Target: SsgA family sporulation/cell division regulator from Streptomycetaceae, MPVPLEVVGSDLTVLVPGFLWYDVGEPYAVHLDIYTGHSEPITWFFARDLLRTGLREPAGHGDVTIRTDSRERPGHVLITLTGEHSTALMRAQASDIEYFLRQTDDLVLPGTEHEHLDLDTVVGQLLGRPAP
Starting binder, the first template: MSLRRRLRNLINLLSGYVPDEKDKYFFFYAILKAYQEVKEILKEEGSEETIEEIREFLEEYEKFVKENIEDFLDEEEKEVYKAFLKAVRKLLQ

Modelled complex:
């Protein structure tokens, strides 16, 4: 899903192409691809519930944080992305995030994620057991 | 995507663990994803620099678990986590 991202900290509007996507084979996670003008995007991989929580209250403890932008731009969220050399502050419409989450919920209902995984088999592989 | 970004994404995923829900499936998913990603990185490039960076990542990963997660793990989660650490360390030999 395309998600236009506004770079915060400029007097002029600067939009960066973002792309949120969800794989039912990775039911706990979401991907955010950021296209910065290089040949390949930078991909951020994090919990779906972090994105959901960030619509209501500040969320995140790592390189990705999300919070509401109720002071300056009601109906928007602020996304902080911490890279190797800098931290980027991006703004997105909350409705875009809500729509994306609603589509992912239709594919994999929150609380049923484990039903889309064969964790017992894969844990067995981690422990060095033969595959079936 | 850079090696560092790939490894940092694994800690970002792990940081989504919520102790109040005590969802062992999320924790198993997170550590399993980390094992699979390290294994894939080593298949692509097994240089000494890559191995060293993975060791530094593993130290940070272990610290995060100890400080934020370990006290909330049940016996099964601890057993699987120990197996994960052993399996990753074996890959780095």
């Amino acid at each position: 899903m395309p998600v236009p991202l506004e770079v915060v900290g400029s007097d002029l509007t600067v939009l960066v192409p973002g792309f949120l996507w969800y794989d039912v084979g990775e039911p706990y996670a979401v991907h955010l691809d950021i296209y910065t003008g290089h040949s390949e995007p930078i991909t951020w991989f994090f919990a779906r519930d972090l994105l959901r929580t960030g619509l209501r209250e500040p969320a995140g403890h790592g390189d990705v944080t999300i919070r509401t932008d109720s002071r300056e731009r009601p109906g928007h969220v602020l996304i902080t992305l911490t890279g190797e050399h800098s931290t980027a502050l991006m703004r997105a419409q909350a409705s875009d995030i809500e729509y994306f989450l609603r589509q992912t919920d239709d594919l994999v209902l929150p609380g049923t994620e484990h039903e889309h995984l064969d964790l017992d088999t894969v844990v067995g592989q981690l422990l060095g057991r033969p595959a079936p | 995507m850079s090696l560092r970004r790939r490894l940092r994404n694994l800690i970002n995923l792990l940081s989504g663990y919520v102790p109040d829900e005590k969802d062992k499936y999320f924790f198993f998913y997170a550590i399993l994803k980390a094992y699979q990603e390290v294994k894939e990185i080593l298949k692509e490039e097994g240089s000494e620099e890559t191995i060293e960076e993975i060791r530094e990542f593993l130290e940070e990963y272990e610290k995060f678990v100890k400080e934020n997660i370990e006290d909330f793990l049940d016996e099964e989660e601890k057993e699987v986590y120990k197996a994960f650490l052993k399996a990753v360390r074996k890959l780095l030999q």

Every structure and every effect on binding described here was computed; none was measured in a laboratory.

## Design 1: F26L

F26 sat on the binder's second helix, its ring against Y28 and A47 of the target. The substitution put leucine there. Judged against the template, the F26L variant's hold on the target was predicted to be looser, so the template stayed as it was. L26 still met target Y28 but no longer reached A47, and binder Y29 lost its hydrogen bond to target E26. A likely reason is that leucine, smaller and not aromatic, filled less of this site.

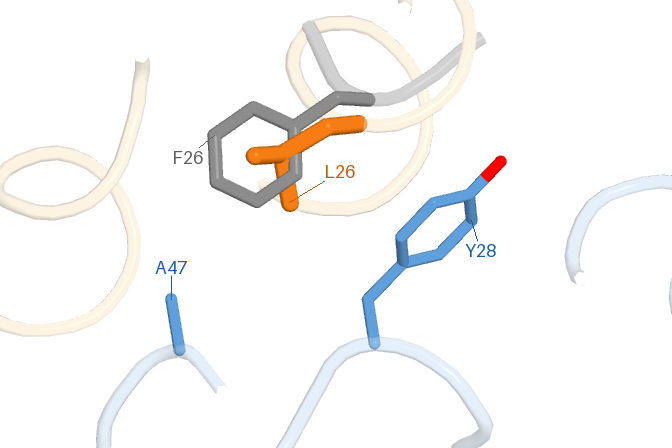
F26L beside target residues Y28 and A47, with the old side chain in gray, the new one in orange and the target in blue. These views use one predicted model apiece and draw its polar contacts as dashes; some don't hold up in repeat predictions, and the text doesn't count them.

## Design 2: M1Y/R5V/F84M

Three binder positions changed. M1, in the leading loop, touched target T43. R5, on helix 1, lay against W44, formed a salt bridge with D63 and hydrogen-bonded to the backbone of T82. F84, on helix 4, rested on L126. The predicted effect of M1Y/R5V/F84M on binding was strongly detrimental, and the template was kept. Y1 moved to target E40, while V5 and M84 made only marginal contact. Valine is probably too short to replace arginine's reach, though the three effects cannot be separated.

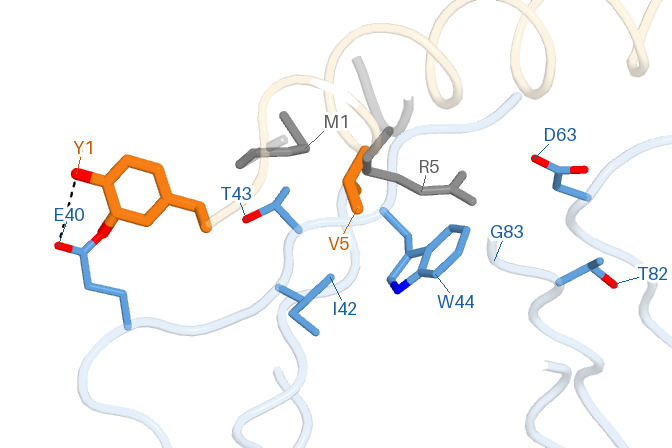
M1Y and R5V near target residues E40, I42, T43, W44, D63, T82 and G83.

## Design 3: R5H/N12Y/F26M

This design again altered R5 and F26, and added N12, a helix 1 residue whose side chain hydrogen-bonded to the backbone of target D63. For R5H/N12Y/F26M, predicted binding to the target was much lower, and the template did not change. H5 kept W44 and gained T43, M26 kept both Y28 and A47, and Y12 spread over W44, D63 and V64. Contacts were therefore plentiful, and they do not explain the drop. One possibility is that a bulky ring suited position 12 less well than a small amide.

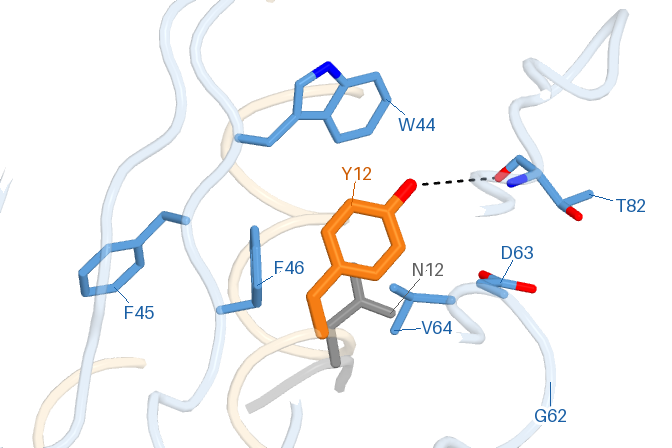
N12Y near target residues W44, F45, F46, G62, D63, V64 and T82.

## Design 4: P19V

P19, near the end of helix 1, had no lasting contact with the target. Valine took its place. The P19V variant showed improved predicted binding to the target and became the new template. V19 settled against target L50 and T53, and elsewhere binder V18 and F64 both came to touch H61. The gain probably reflects a nonpolar side chain finding a partly greasy surface that proline had left unused.

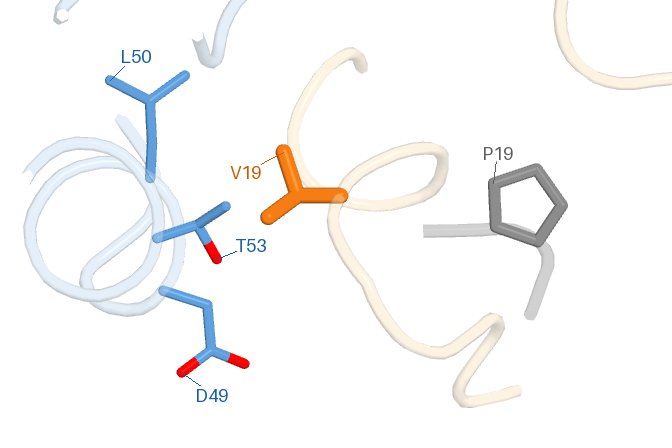
P19V near target residues D49, L50 and T53.

## Design 5: R5Q/N9Q/N68Q

Here R5 became glutamine, as did two asparagines. N9, on helix 1, lay against target W44 and F45 and hydrogen-bonded to the backbone of T43 and F45; N68, on helix 3, only grazed H61. Judged against the template, the R5Q/N9Q/N68Q variant's hold on the target was modelled as looser, and the template stood. Q9 kept its hydrogen bonds but lost its packing, and Q5 had little contact. The longer side chain at position 9 may have fitted less snugly, but this trial alone cannot assign the loss.

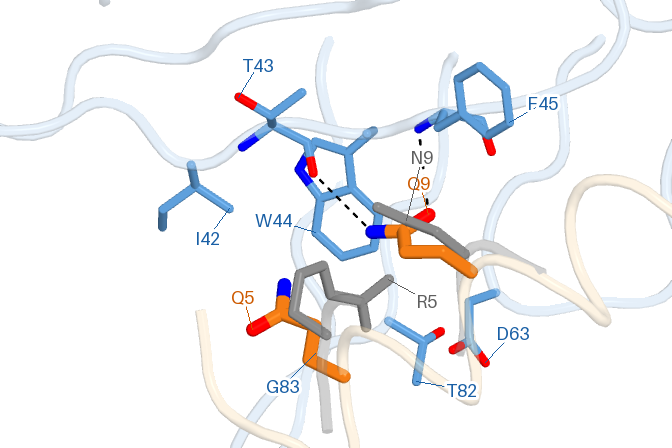
R5Q and N9Q near target residues I42, T43, W44, F45, D63, T82 and G83.

## Design 6: R5Q

This design made the R5Q substitution alone, giving up arginine's charge beside target D63. The predicted effect of R5Q on binding was neutral, and the template was left unchanged. Q5 still lay against W44 and hydrogen-bonded to the backbone of T43, which may have offset the lost salt bridge. The result also suggests that the previous design's loss came from N9Q, N68Q or the combination, rather than from R5Q by itself.

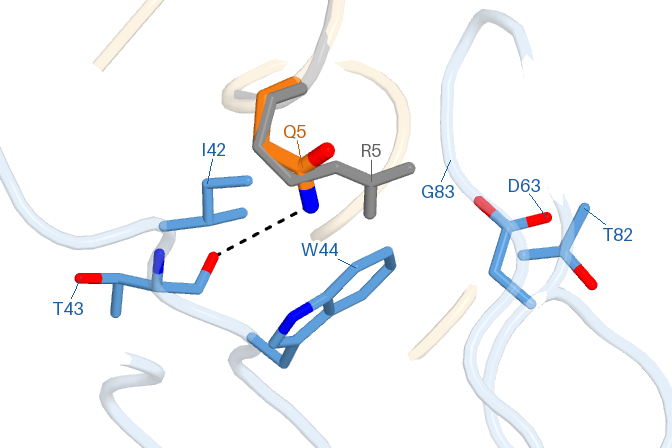
R5Q near target residues I42, T43, W44, D63, T82 and G83.

## Design 7: R5I/R8Y/A83F

Both arginines facing target D63 were replaced: R5, and R8 one helical turn further along, which also formed a salt bridge with it. On helix 4, A83, which touched L126, became phenylalanine. For R5I/R8Y/A83F, predicted binding to the target was much lower, so the template remained. F83 gained L127, but I5 and Y8 had only glancing contacts. A plausible reason is that D63, an acid, was left without either positive partner.

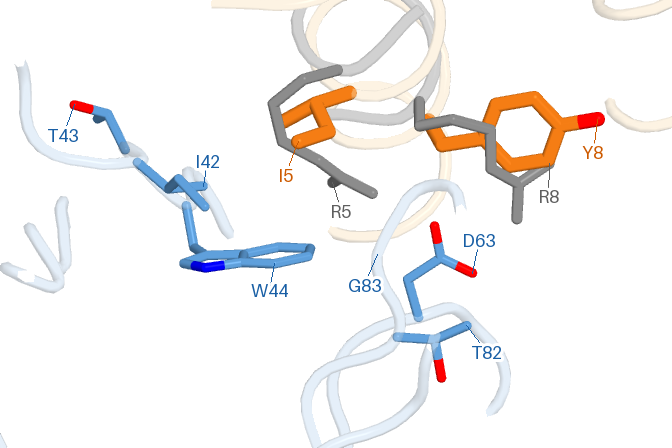
R5I and R8Y near target residues I42, T43, W44, D63, T82 and G83.

## Design 8: L13I/L32M/A83I

Three nonpolar residues were exchanged for other nonpolar ones: L13 on helix 1, against target F45; L32 on helix 2, against V122; and A83 on helix 4, against L126. The L13I/L32M/A83I variant showed reduced predicted binding to the target, and the template was retained. All three new side chains kept their old contacts, and I13 and I83 added more. Binder V19 lost L50 and V80 lost V123, but the contacts give no clear explanation.

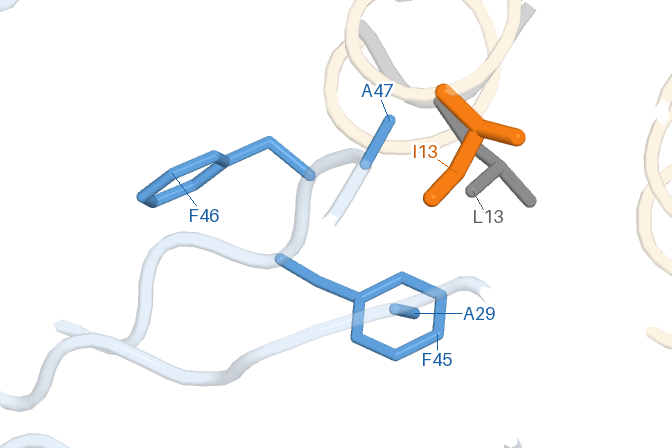
L13I near target residues A29, F45, F46 and A47.

## Design 9: R5M

Position 5 was tested alone again, this time with methionine, which is long and flexible like arginine but uncharged. Judged against the template, the R5M variant's hold on the target was predicted to be neither firmer nor looser, and the template was unchanged. M5 kept its contact with W44 and added E84. As with glutamine, contact with W44 may have made up for the missing charge.

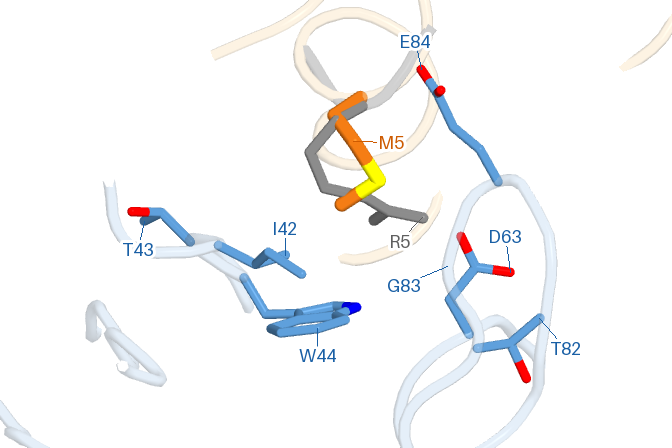
R5M near target residues I42, T43, W44, D63, T82, G83 and E84.

## Design 10: E79D

E79, on helix 4, lay against target L127 and formed a salt bridge with R129. Aspartate keeps the negative charge on a shorter side chain. The predicted effect of E79D on binding was neutral, and the template stayed in place. D79 lost the salt bridge and most of its contact with L127, so that pairing probably contributed little.

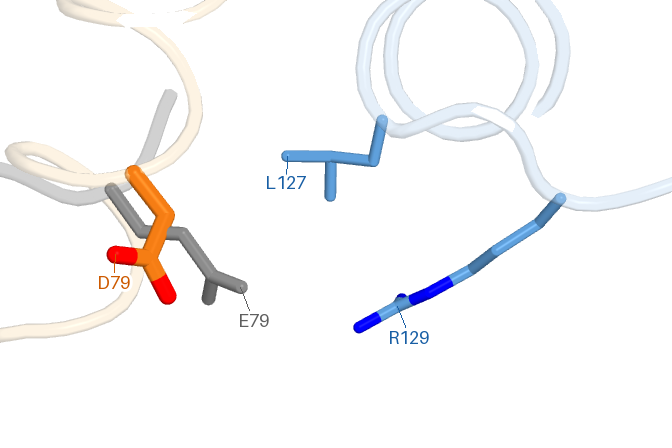
E79D near target residues L127 and R129.

## Design 11: V19K

The valine introduced earlier at position 19, which touched target L50 and T53, was replaced by lysine. For V19K, predicted binding to the target was lower, and the template kept its valine. K19 held no lasting contact. A charged side chain is a poor substitute for a nonpolar one beside L50, which probably explains the loss.

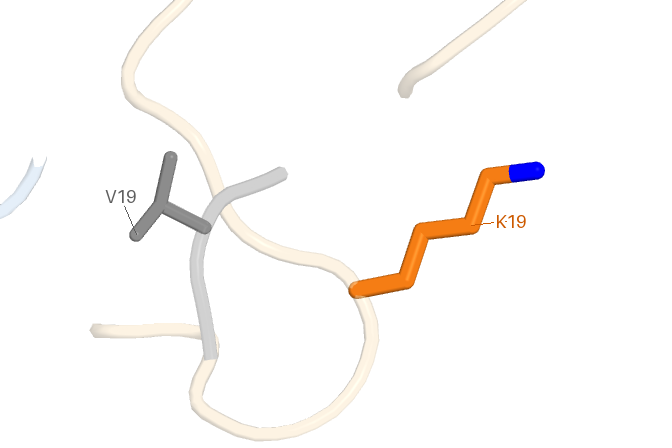
V19K, with no target residue close enough to be drawn.

## Design 12: F64L

F64, on helix 3, placed its ring against target H61. Leucine replaced it. The F64L variant showed reduced predicted binding to the target, so phenylalanine stayed in the template. L64 no longer reached H61 in any steady way. The smaller side chain, lacking an aromatic ring to set against histidine, was probably the cause.

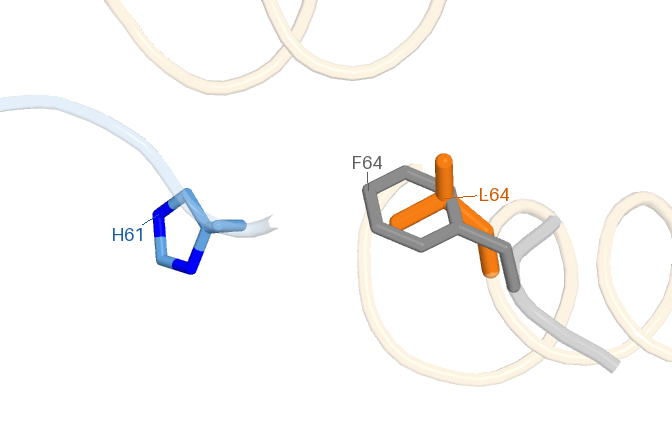
F64L near target residue H61.

## Design 13: R5Q/N12H/F64L

R5Q and F64L returned, joined by histidine at N12, which had been hydrogen-bonded to the backbone of target D63. Judged against the template, the R5Q/N12H/F64L variant's hold on the target was computed to be looser, and the template was not replaced. H12 touched W44, D63 and V64 and hydrogen-bonded to D63, while L64 again missed H61. F64L, unfavorable by itself, could account for the result; the effect of N12H remains unknown.

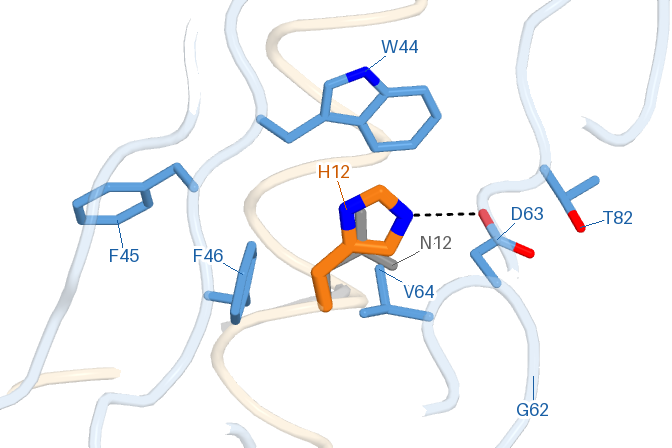
N12H near target residues W44, F45, F46, G62, D63, V64 and T82.

## Design 14: S15T/Y29F/E79A

S15, on helix 1, grazed target H61. Y29, on helix 2, hydrogen-bonded to E26 and lay against Y28, L117 and L119. E79 held L127 and R129. The predicted effect of S15T/Y29F/E79A on binding was detrimental, and the template was preserved. F29 kept most of its packing but, without a hydroxyl, lost the bond to E26. That may have mattered, though no variant tested it alone.

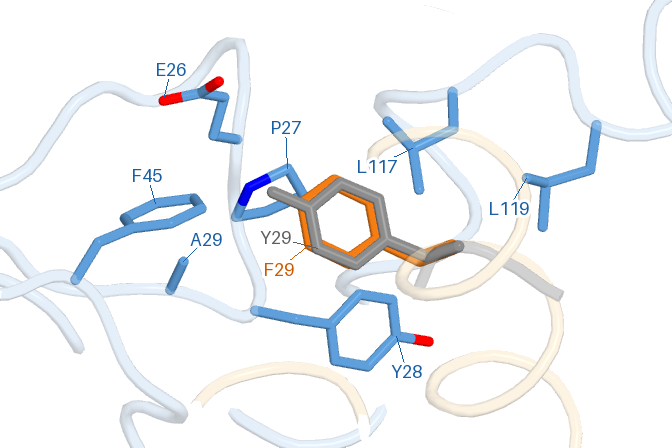
Y29F near target residues E26, P27, Y28, A29, F45, L117 and L119.

## Design 15: V18L

V18, near the end of helix 1, touched target H61. Leucine is slightly larger and equally nonpolar. For V18L, predicted binding to the target was higher, and this design became the new template. L18 stayed on H61, and binder S15 now made firmer contact there too. The extra bulk probably covered the histidine better.

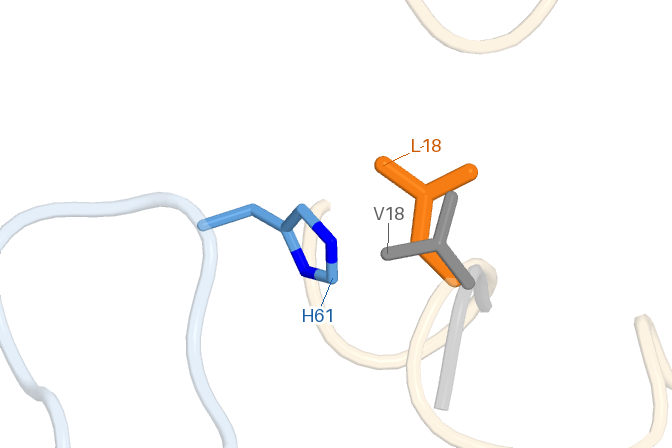
V18L near target residue H61.

## Design 16: L32I

L32, on helix 2, lay against target V122. Isoleucine has the same size and greasiness in a different shape. The L32I variant showed unchanged predicted binding to the target, and the template kept leucine. I32 made the same contact with V122, in line with how alike the two side chains are.

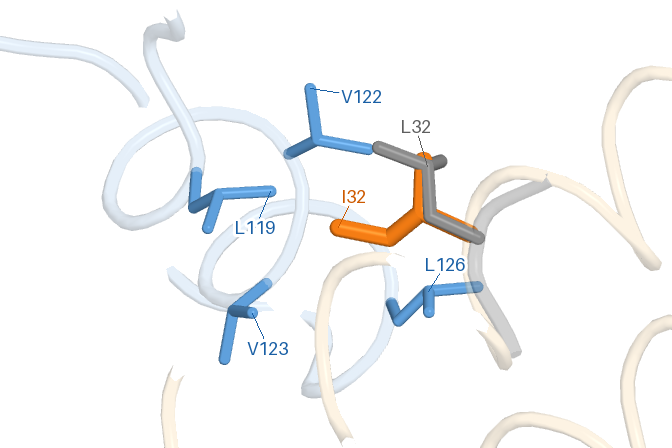
L32I near target residues L119, V122, V123 and L126.

## Design 17: R5Q/S15A/L32I

R5Q and L32I were combined with alanine at S15, which lay against target H61. Judged against the template, the R5Q/S15A/L32I variant's hold on the target was predicted to be firmer, and it became the new template. Q5 kept I42 and W44, I32 kept V122, and A15 kept H61. Since R5Q and L32I had each been neutral on earlier templates, losing a polar hydroxyl beside H61 may have helped, but S15A was never tried alone.

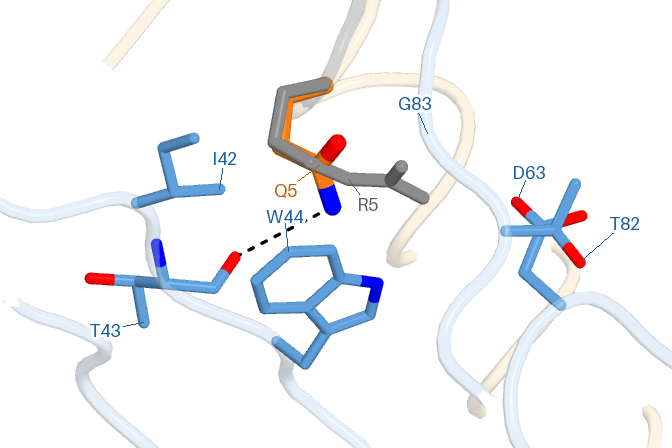
R5Q near target residues I42, T43, W44, D63, T82 and G83.

## The final design

This last template was the best design overall, carrying R5Q, S15A, V18L, P19V and L32I. Its predicted binding was far stronger than that of the starting binder.

Final binder: MSLRQRLRNLINLLAGYLVDEKDKYFFFYAIIKAYQEVKEILKEEGSEETIEEIREFLEEYEKFVKENIEDFLDEEEKEVYKAFLKAVRKLLQ

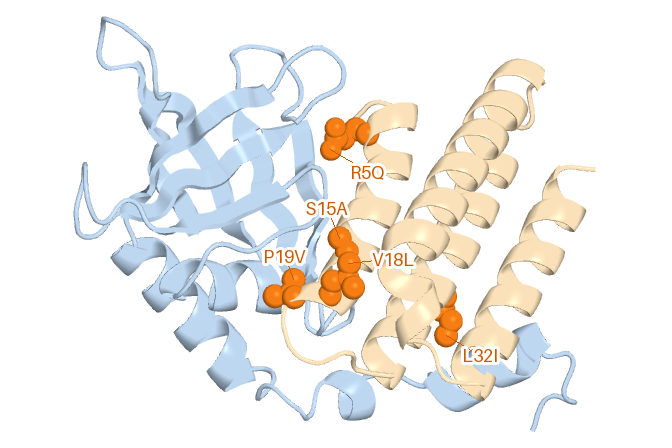
The whole final complex, with the target in pale blue, the binder in pale orange and the side chains that differ from the start as orange spheres.

## What this target wants from a binder

The predictions favor nonpolar side chains at the end of helix 1: valine at 19 for target L50 and T53, where proline and lysine did worse, and leucine at 18 for H61. Phenylalanine at 64 serves H61 better than leucine, and alanine at 15 may help. On helix 2, phenylalanine at 26 beat leucine beside Y28 and A47, while leucine and isoleucine were interchangeable at 32.

Position 5 needs reach more than charge: glutamine and methionine matched arginine, whereas valine, isoleucine and histidine appeared only in groups that did much worse. Keeping R8 opposite D63 looks prudent, as do asparagine at 9 and 12 and tyrosine at 29, although their replacements were never tested alone. The salt bridge from position 79 to R129 seems dispensable. The clearest things to avoid are a charge at 19 and trimming the aromatic rings at 26 and 64.